# Design review: a minibinder for an N4 gp14-like protein

The surface under review belongs to an N4 gp14-like protein from Schitoviridae. It consists mostly of glycine-rich loops beside a short stretch of helix, with lysines scattered among hydrophobic side chains.

Target sequence: MIFVFGSNKAGIHGAGAALYAKKHKGAKQGVGEGIVGNSYALPTKGFKIEEIPLLEIRNSVNRFIEVAEYWALRGAEFQVTRVGCGLGGKLDSDIAPMFRAAPDNCLFDEYWKPWLDTHDVKRRYWGTF

Starting binder, 63 residues in three helices: DDDDVDVMIYKFLIEYKKTKKIDEKLMEKILKKLIEEAKNDPNMARKLIIFGKIVYELRKEQQ

Predicted complex (target, then binder):
Amino acid sequence: MIFVFGSNKAGIHGAGAALYAKKHKGAKQGVGEGIVGNSYALPTKGFKIEEIPLLEIRNSVNRFIEVAEYWALRGAEFQVTRVGCGLGGKLDSDIAPMFRAAPDNCLFDEYWKPWLDTHDVKRRYWGTF
Amino acid sequence: DDDDVDVMIYKFLIEYKKTKKIDEKLMEKILKKLIEEAKNDPNMARKLIIFGKIVYELRKEQQ
Repeated sequence: MIFVFGSNKAGIHGAGAALYAKKHKGAKQGVGEGIVGNSYALPTKGFKIEEIPLLEIRNSVNRFIEVAEYWALRGAEFQVTRVGCGLGGKLDSDIAPMFRAAPDNCLFDEYWKPWLDTHDVKRRYWGTF
Repeated sequence: DDDDVDVMIYKFLIEYKKTKKIDEKLMEKILKKLIEEAKNDPNMARKLIIFGKIVYELRKEQQ
């Protein structure tokens, strides 16, 4: 599975899931967005690790979803972390709903069930940390 | 790892956000490490350019 983590636009992978991805999933210094190795960097902070508007994060999520749709046709799966939430400081209630359009090859943190599961839609979950 | 340049840059930027002061010693240590690593890694060369722009912008904020 490809490990999806919250990043900054500068590719400074210095803490949390970003540092983990660099050490264990093939994320590279200087690459702030996209697939590298067994990871996908999803921008949730700016070049100086500053807060960015939720709209910009939603745009990053939508770009990820397009990538995930492309790779769904090729049998790839994504392990989506709570991007932007832990050290990122955003609320799960603000971020998780952005992923409602994600394809079936995306597996989510179980903590996001309240926002992603509906009566008519069951999501896939990888567990939690 | 304290030797990881991204860990150093993250600490530098968080410290700046808290204090509004540039840690000049840490900045020089980061630049030195980036210059050395950039010799063999194009991604590190890009990070050197990005970090340089960040420092320039922080210095402008101090004016």

Every structure and binding effect described here is a computational prediction, not a measurement. Each candidate is built on the running best, and its mutations carry forward only if it improves on that design. Residues are the binder's unless assigned to the target.

## 1. Positions 43, 47 and 61

Carrying tryptophan in place of Asn43, leucine in place of Lys47 and lysine in place of Glu61, the binder probably binds far more strongly than the starting design, which has no reliable placement. On helix 3, Trp43 now rests against target Lys28 and Val31, and Leu47 against target Gln29, while Lys61 finds no steady partner. The added hydrophobic surface plausibly anchors the helix. All three mutations carry forward.

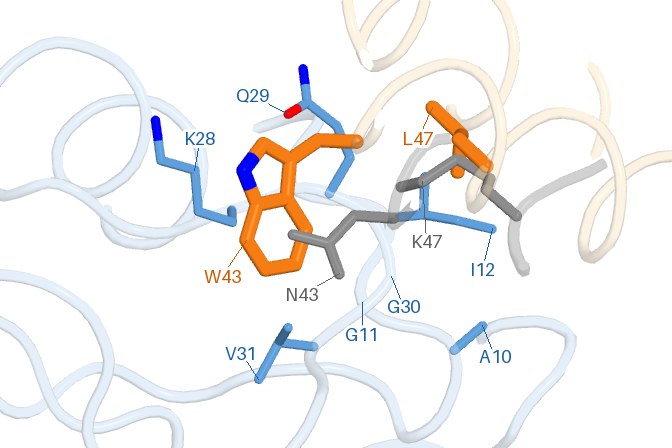
Trp43 and Leu47 near target Lys28, Gln29 and Val31, with old side chains gray, new ones orange and target residues blue. The close-ups each come from a single predicted structure, whose polar contacts are dashed; the text counts only contacts that most of the models share.

## 2. Positions 10, 46 and 57

The variant with lysine in place of Tyr10, tyrosine in place of Arg46 and alanine in place of Glu57 shows far poorer predicted binding. Its placement becomes uncertain. It gives up Tyr10's ring against target Gly14, Ala15 and Ile49, Arg46's hydrogen bond to the target Gly30 backbone, and Glu57's salt bridge with target Lys48. Any of these could matter.

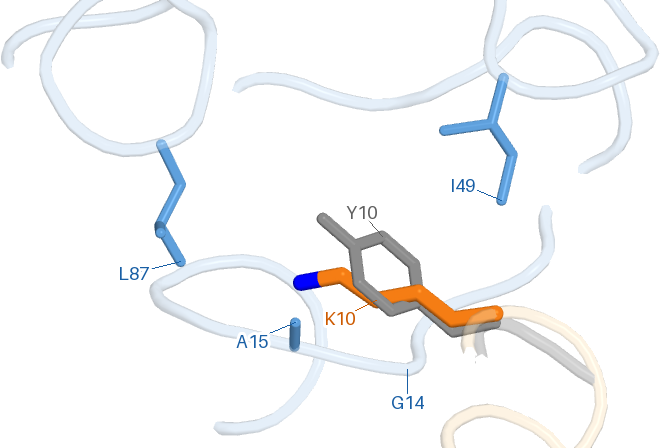
Lysine in place of Tyr10, laid onto the earlier pose near target Gly14, Ala15 and Ile49.

## 3. Positions 6, 7 and 47

Modeled here are alanines in place of Asp6 and Val7 with lysine in place of Leu47, and they appear to impair binding severely. No dependable pose remains. Alanine cannot reproduce Asp6's salt bridge with target Lys22 or its hydrogen bonds to target Gln29 and the His13 backbone. It also offers less than Val7 to target Gly14 and Leu19, while Lys47 returns a charge to the interface.

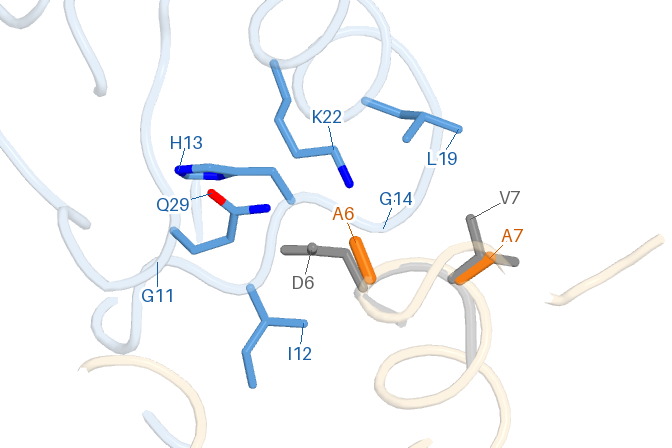
Alanines in place of Asp6 and Val7, laid onto the earlier pose near target His13, Leu19 and Lys22.

## 4. Positions 13 and 54

Were the binder to take on methionine in place of Leu13 and threonine in place of Ile54, the predicted result would be a large loss of binding. The pose is again unresolved. Leu13 lies against target Lys48 and Ile49, and Ile54 against target Phe47. A more flexible chain and a smaller, polar one may cover this patch poorly.

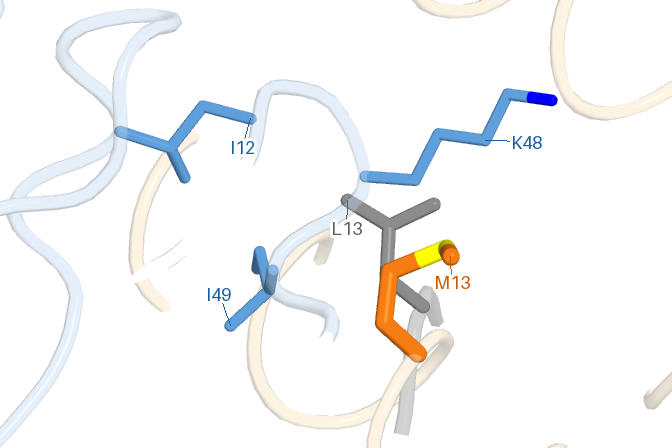
Methionine in place of Leu13, near target Lys48 and Ile49.

## 5. Positions 47, 50 and 58

Should isoleucine in place of Leu47 and tryptophans in place of Ile50 and Leu58 be adopted, the target is expected to be held far more weakly. Ile47 only grazes target Gln29. Trp50 keeps target Ala10 but trades Gly30 and Phe47 for Ile12, and Trp58 loses target Lys48. The added bulk seems to disturb the fit, despite new contacts elsewhere.

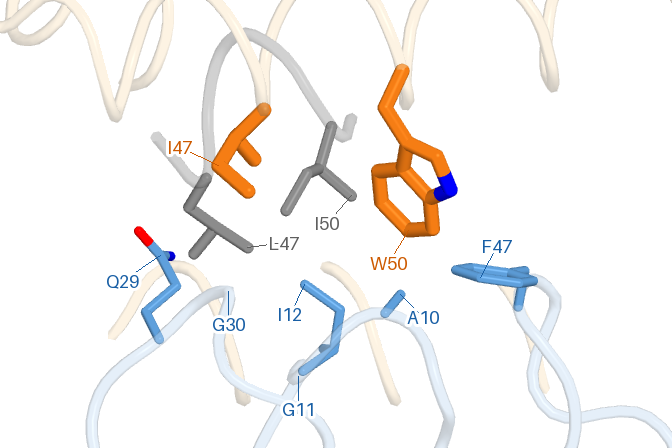
Tryptophan in place of Ile50 and isoleucine in place of Leu47, near target Ala10, Ile12 and Gln29.

## 6. Positions 6, 9 and 58

Carrying phenylalanines in place of Asp6 and Ile9 and isoleucine in place of Leu58, the binder is probably far weaker than the running best. It has no trustworthy placement. A phenyl ring cannot replace Asp6's polar bonds, and the other mutations reshape side chains that meet target Ile12 and Lys48.

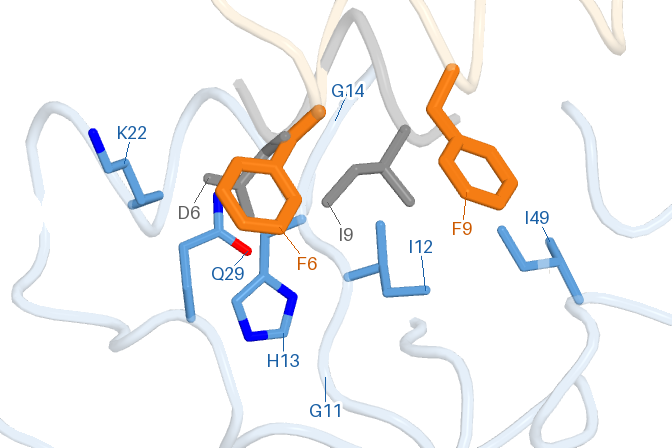
Phenylalanines in place of Asp6 and Ile9, near target Ile12, His13 and Lys22.

## 7. Positions 10, 44 and 57

The variant with serine in place of Tyr10, leucine in place of Met44 and glutamine in place of Glu57 shows much poorer computed binding. The pose shifts. Ser10 keeps target Gly14 but not Ala15 or Ile49, Leu44 leaves target Gln29, and neutral Gln57 cannot form the salt bridge with target Lys48.

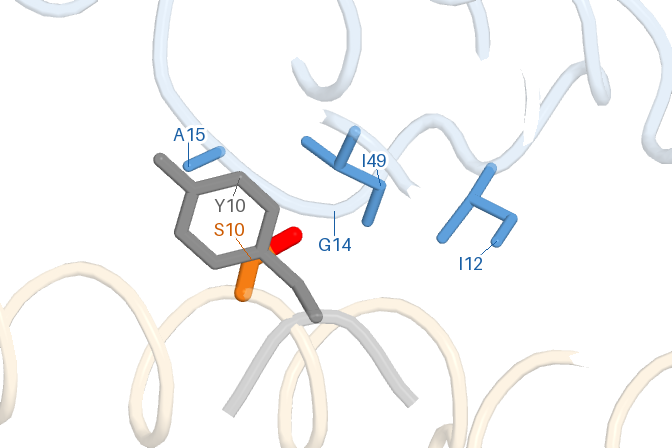
Serine in place of Tyr10, near target Gly14, Ala15 and Ile49.

## 8. Positions 47 and 61

This model has methionine in place of Leu47 and glutamate in place of Lys61, which appear to enhance binding. The longer Met47 keeps target Gln29 and also reaches Ile12. The restored Glu61 forms a salt bridge with target Lys48, although Glu57 stops leaning on that lysine. Reach, charge or both could explain the gain, and both mutations carry forward.

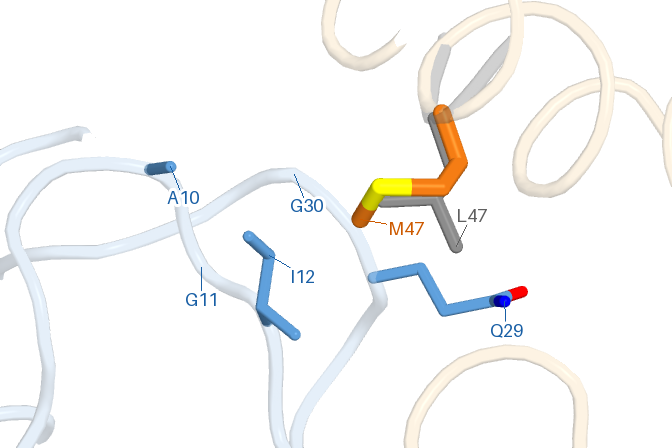
Methionine in place of Leu47, near target Ile12 and Gln29.

## 9. Positions 37 and 56

With leucine in place of Glu37 and glycine in place of Tyr56, the expected result is a loss of binding. Neither position steadily touches the target before or after, yet Asp6 loses its hydrogen bond to the target His13 backbone. Glycine may loosen helix 3, an indirect effect the contacts cannot confirm.

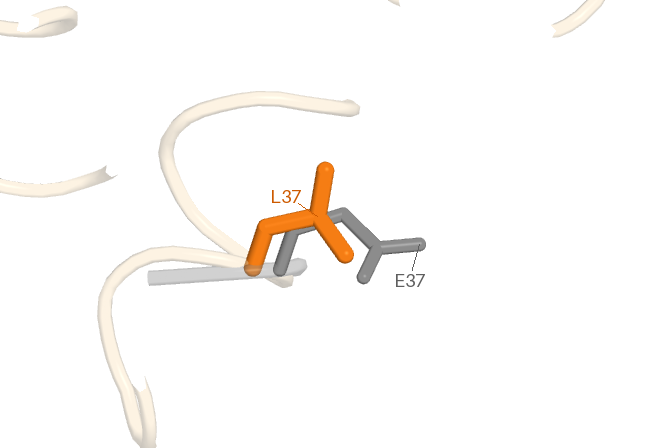
Leucine in place of Glu37, with no target residue close enough to draw.

## 10. Positions 34, 37 and 53

Should alanine in place of Leu34, leucine in place of Glu37 and glutamate in place of Lys53 be adopted, the target is predicted to be held more tightly. Positions 34 and 37, on helix 2, stay off the interface, and Glu53 merely brushes target Phe47. The contacts do not explain the gain, though negative charge may suit the target's lysines. All three carry forward, including Leu37, which also featured in the weaker candidate 9.

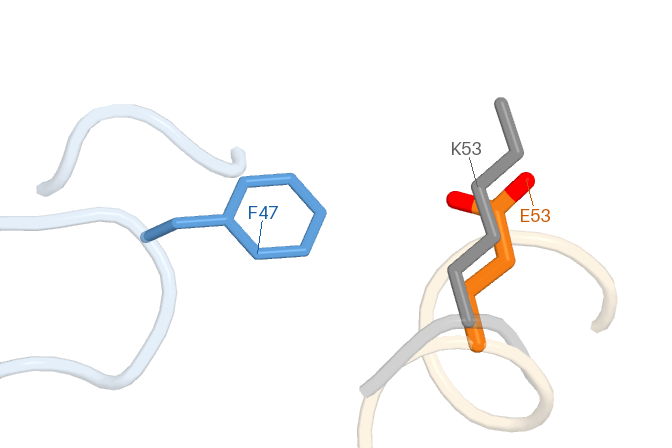
Glutamate in place of Lys53, near target Phe47.

## 11. Positions 17 and 46

Carrying isoleucine in place of Lys17 and leucine in place of Arg46, the binder probably binds much more weakly. It cannot be placed with confidence. Although Lys17 sits near the like charge of target Lys45, it hydrogen-bonds to the target Ile49 backbone, as Arg46 does to Gly30. Hydrocarbon side chains can supply neither bond.

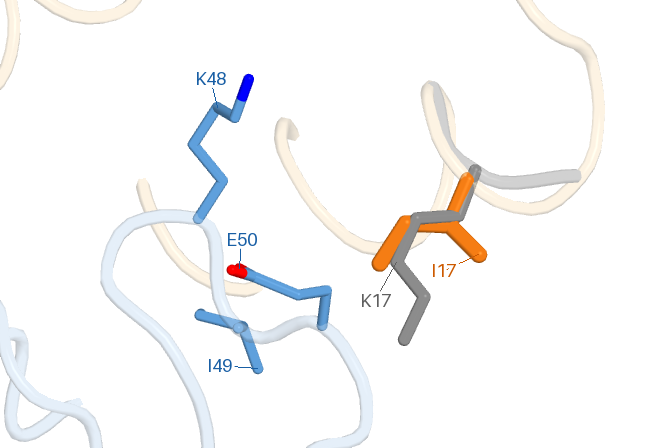
Isoleucine in place of Lys17, laid onto the earlier pose near target Lys48, Ile49 and Glu50.

## 12. Positions 6, 7 and 43

The variant with threonine in place of Asp6, histidine in place of Val7 and asparagine in place of Trp43 shows far poorer modeled binding. Thr6 still hydrogen-bonds to target Gln29 but loses Lys22 and the His13 backbone bond. His7 loses target Leu19, and Asn43 loses target Val31. Asp2 and Asp3 take over from Asp4 in pairing with target Lys22, apparently without compensating.

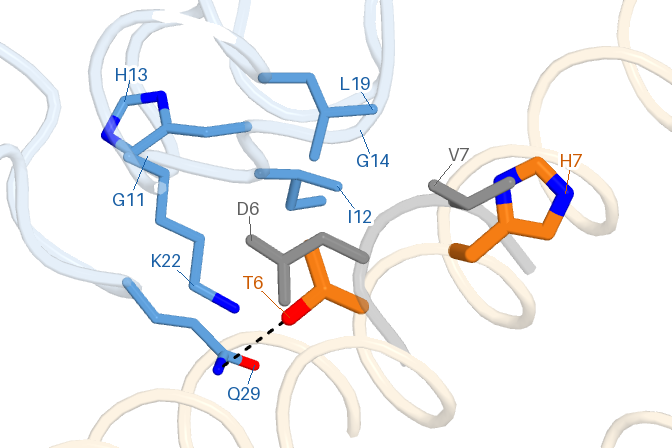
Threonine in place of Asp6 and histidine in place of Val7, near target His13, Leu19 and Gln29.

## 13. Positions 6 and 9

What is modeled here is asparagine in place of Asp6 with methionine in place of Ile9, and the pair appears to impair binding. Met9 still meets target Ile12, but Asn6 retains only a touch on target Gln29, with no hydrogen bonds. Since asparagine nearly matches aspartate in shape, the missing charge is a likely cause.

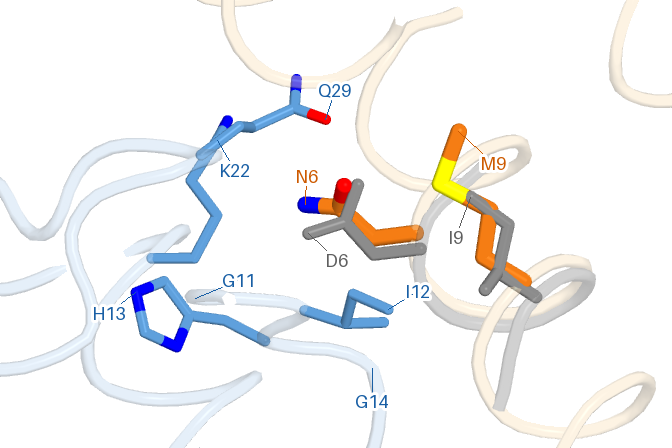
Asparagine in place of Asp6 and methionine in place of Ile9, near target Ile12, Lys22 and Gln29.

## 14. Positions 6, 13 and 46

Were the binder to take on serine in place of Asp6, valine in place of Leu13 and histidine in place of Arg46, a large loss of binding would be expected. Ser6 hydrogen-bonds to target Lys22 but abandons His13 and Gln29. The shorter Val13 keeps target Ile49 and loses Lys48. His46 preserves the bond to target Gly30, which casts suspicion on the other mutations.

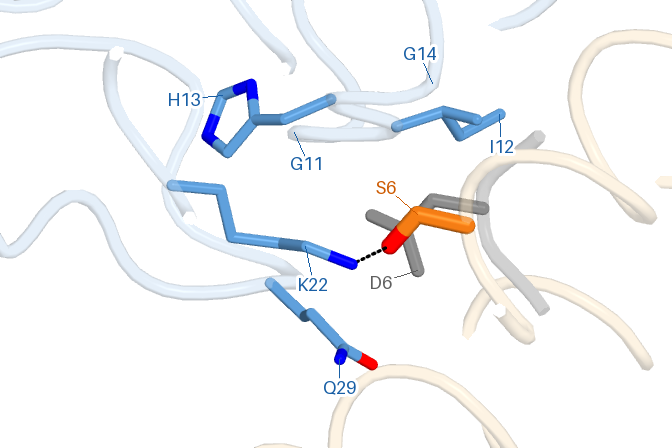
Serine in place of Asp6, near target His13, Lys22 and Gln29.

## 15. Positions 7 and 58

With leucine in place of Val7 and valine in place of Leu58, the target is predicted to be held far more weakly. Leu7 loses target Leu19 and scarcely meets Gly14, while position 58 only skims target Lys48 either way. This suggests that valine's compact shape matters at position 7.

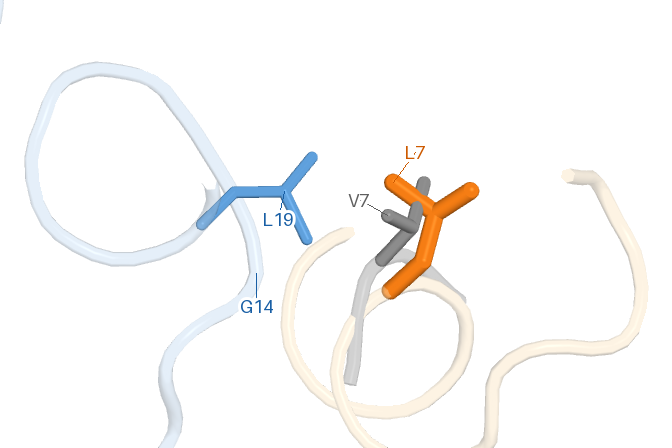
Leucine in place of Val7, near target Gly14 and Leu19.

## 16. Positions 1 and 50

Carrying tyrosine in place of Asp1 and aspartate in place of Ile50, the binder is probably much weaker than the running best. No reliable pose emerges. Asp1 has only a glancing contact with target Lys23, whereas Ile50 sits against target Gly30 and Phe47. Burying a charge there is the likelier problem.

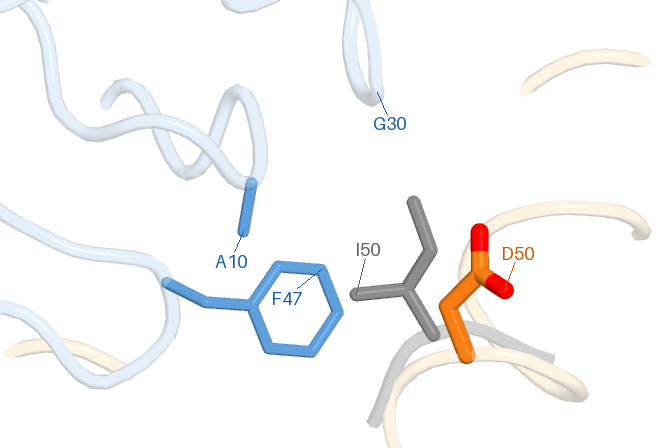
Aspartate in place of Ile50, laid onto the earlier pose near target Ala10, Gly30 and Phe47.

## What the target wants

Candidate 10 is the overall best, with a confidently modeled interface and far better predicted binding than the start. It differs from the start by Ala34, Leu37, Trp43, Met47 and Glu53.

Final sequence: DDDDVDVMIYKFLIEYKKTKKIDEKLMEKILKKAIELAKNDPWMARMLIIFGEIVYELRKEQQ

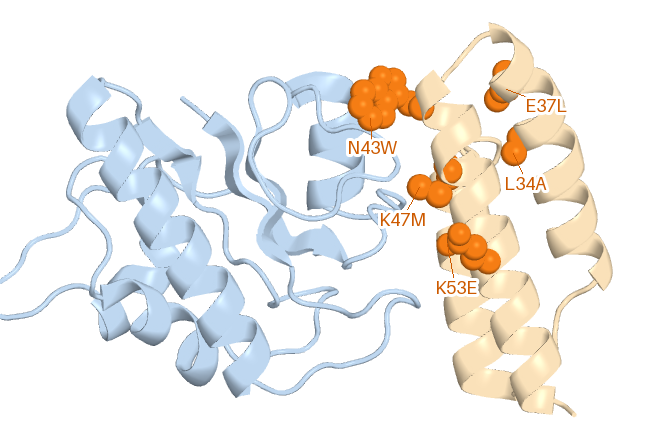
The final complex, with the target pale blue, the binder pale orange and side chains that differ from the start as orange spheres.

Every candidate combines mutations, so preferences at single positions are inferences. On helix 1, the predictions favor aspartate at 6, which joins target His13, Lys22 and Gln29. They also favor compact valine at 7, tyrosine at 10 over target Gly14, Ala15 and Ile49, and aliphatic side chains at 9 and 13.

On helix 3, they favor tryptophan at 43 against target Lys28 and Val31, methionines at 44 and 47 beside target Gln29, and isoleucines at 50 and 54 against target Phe47. Hydrogen-bond donors at 17 and 46 engage the target's backbone, while acidic residues at 4 and 61 pair with target Lys22 and Lys48.

The predictions argue against replacing Asp6, shrinking Tyr10 or Trp43, putting lysine at 47, placing charge or extra bulk at 50, and introducing glycine into helix 3.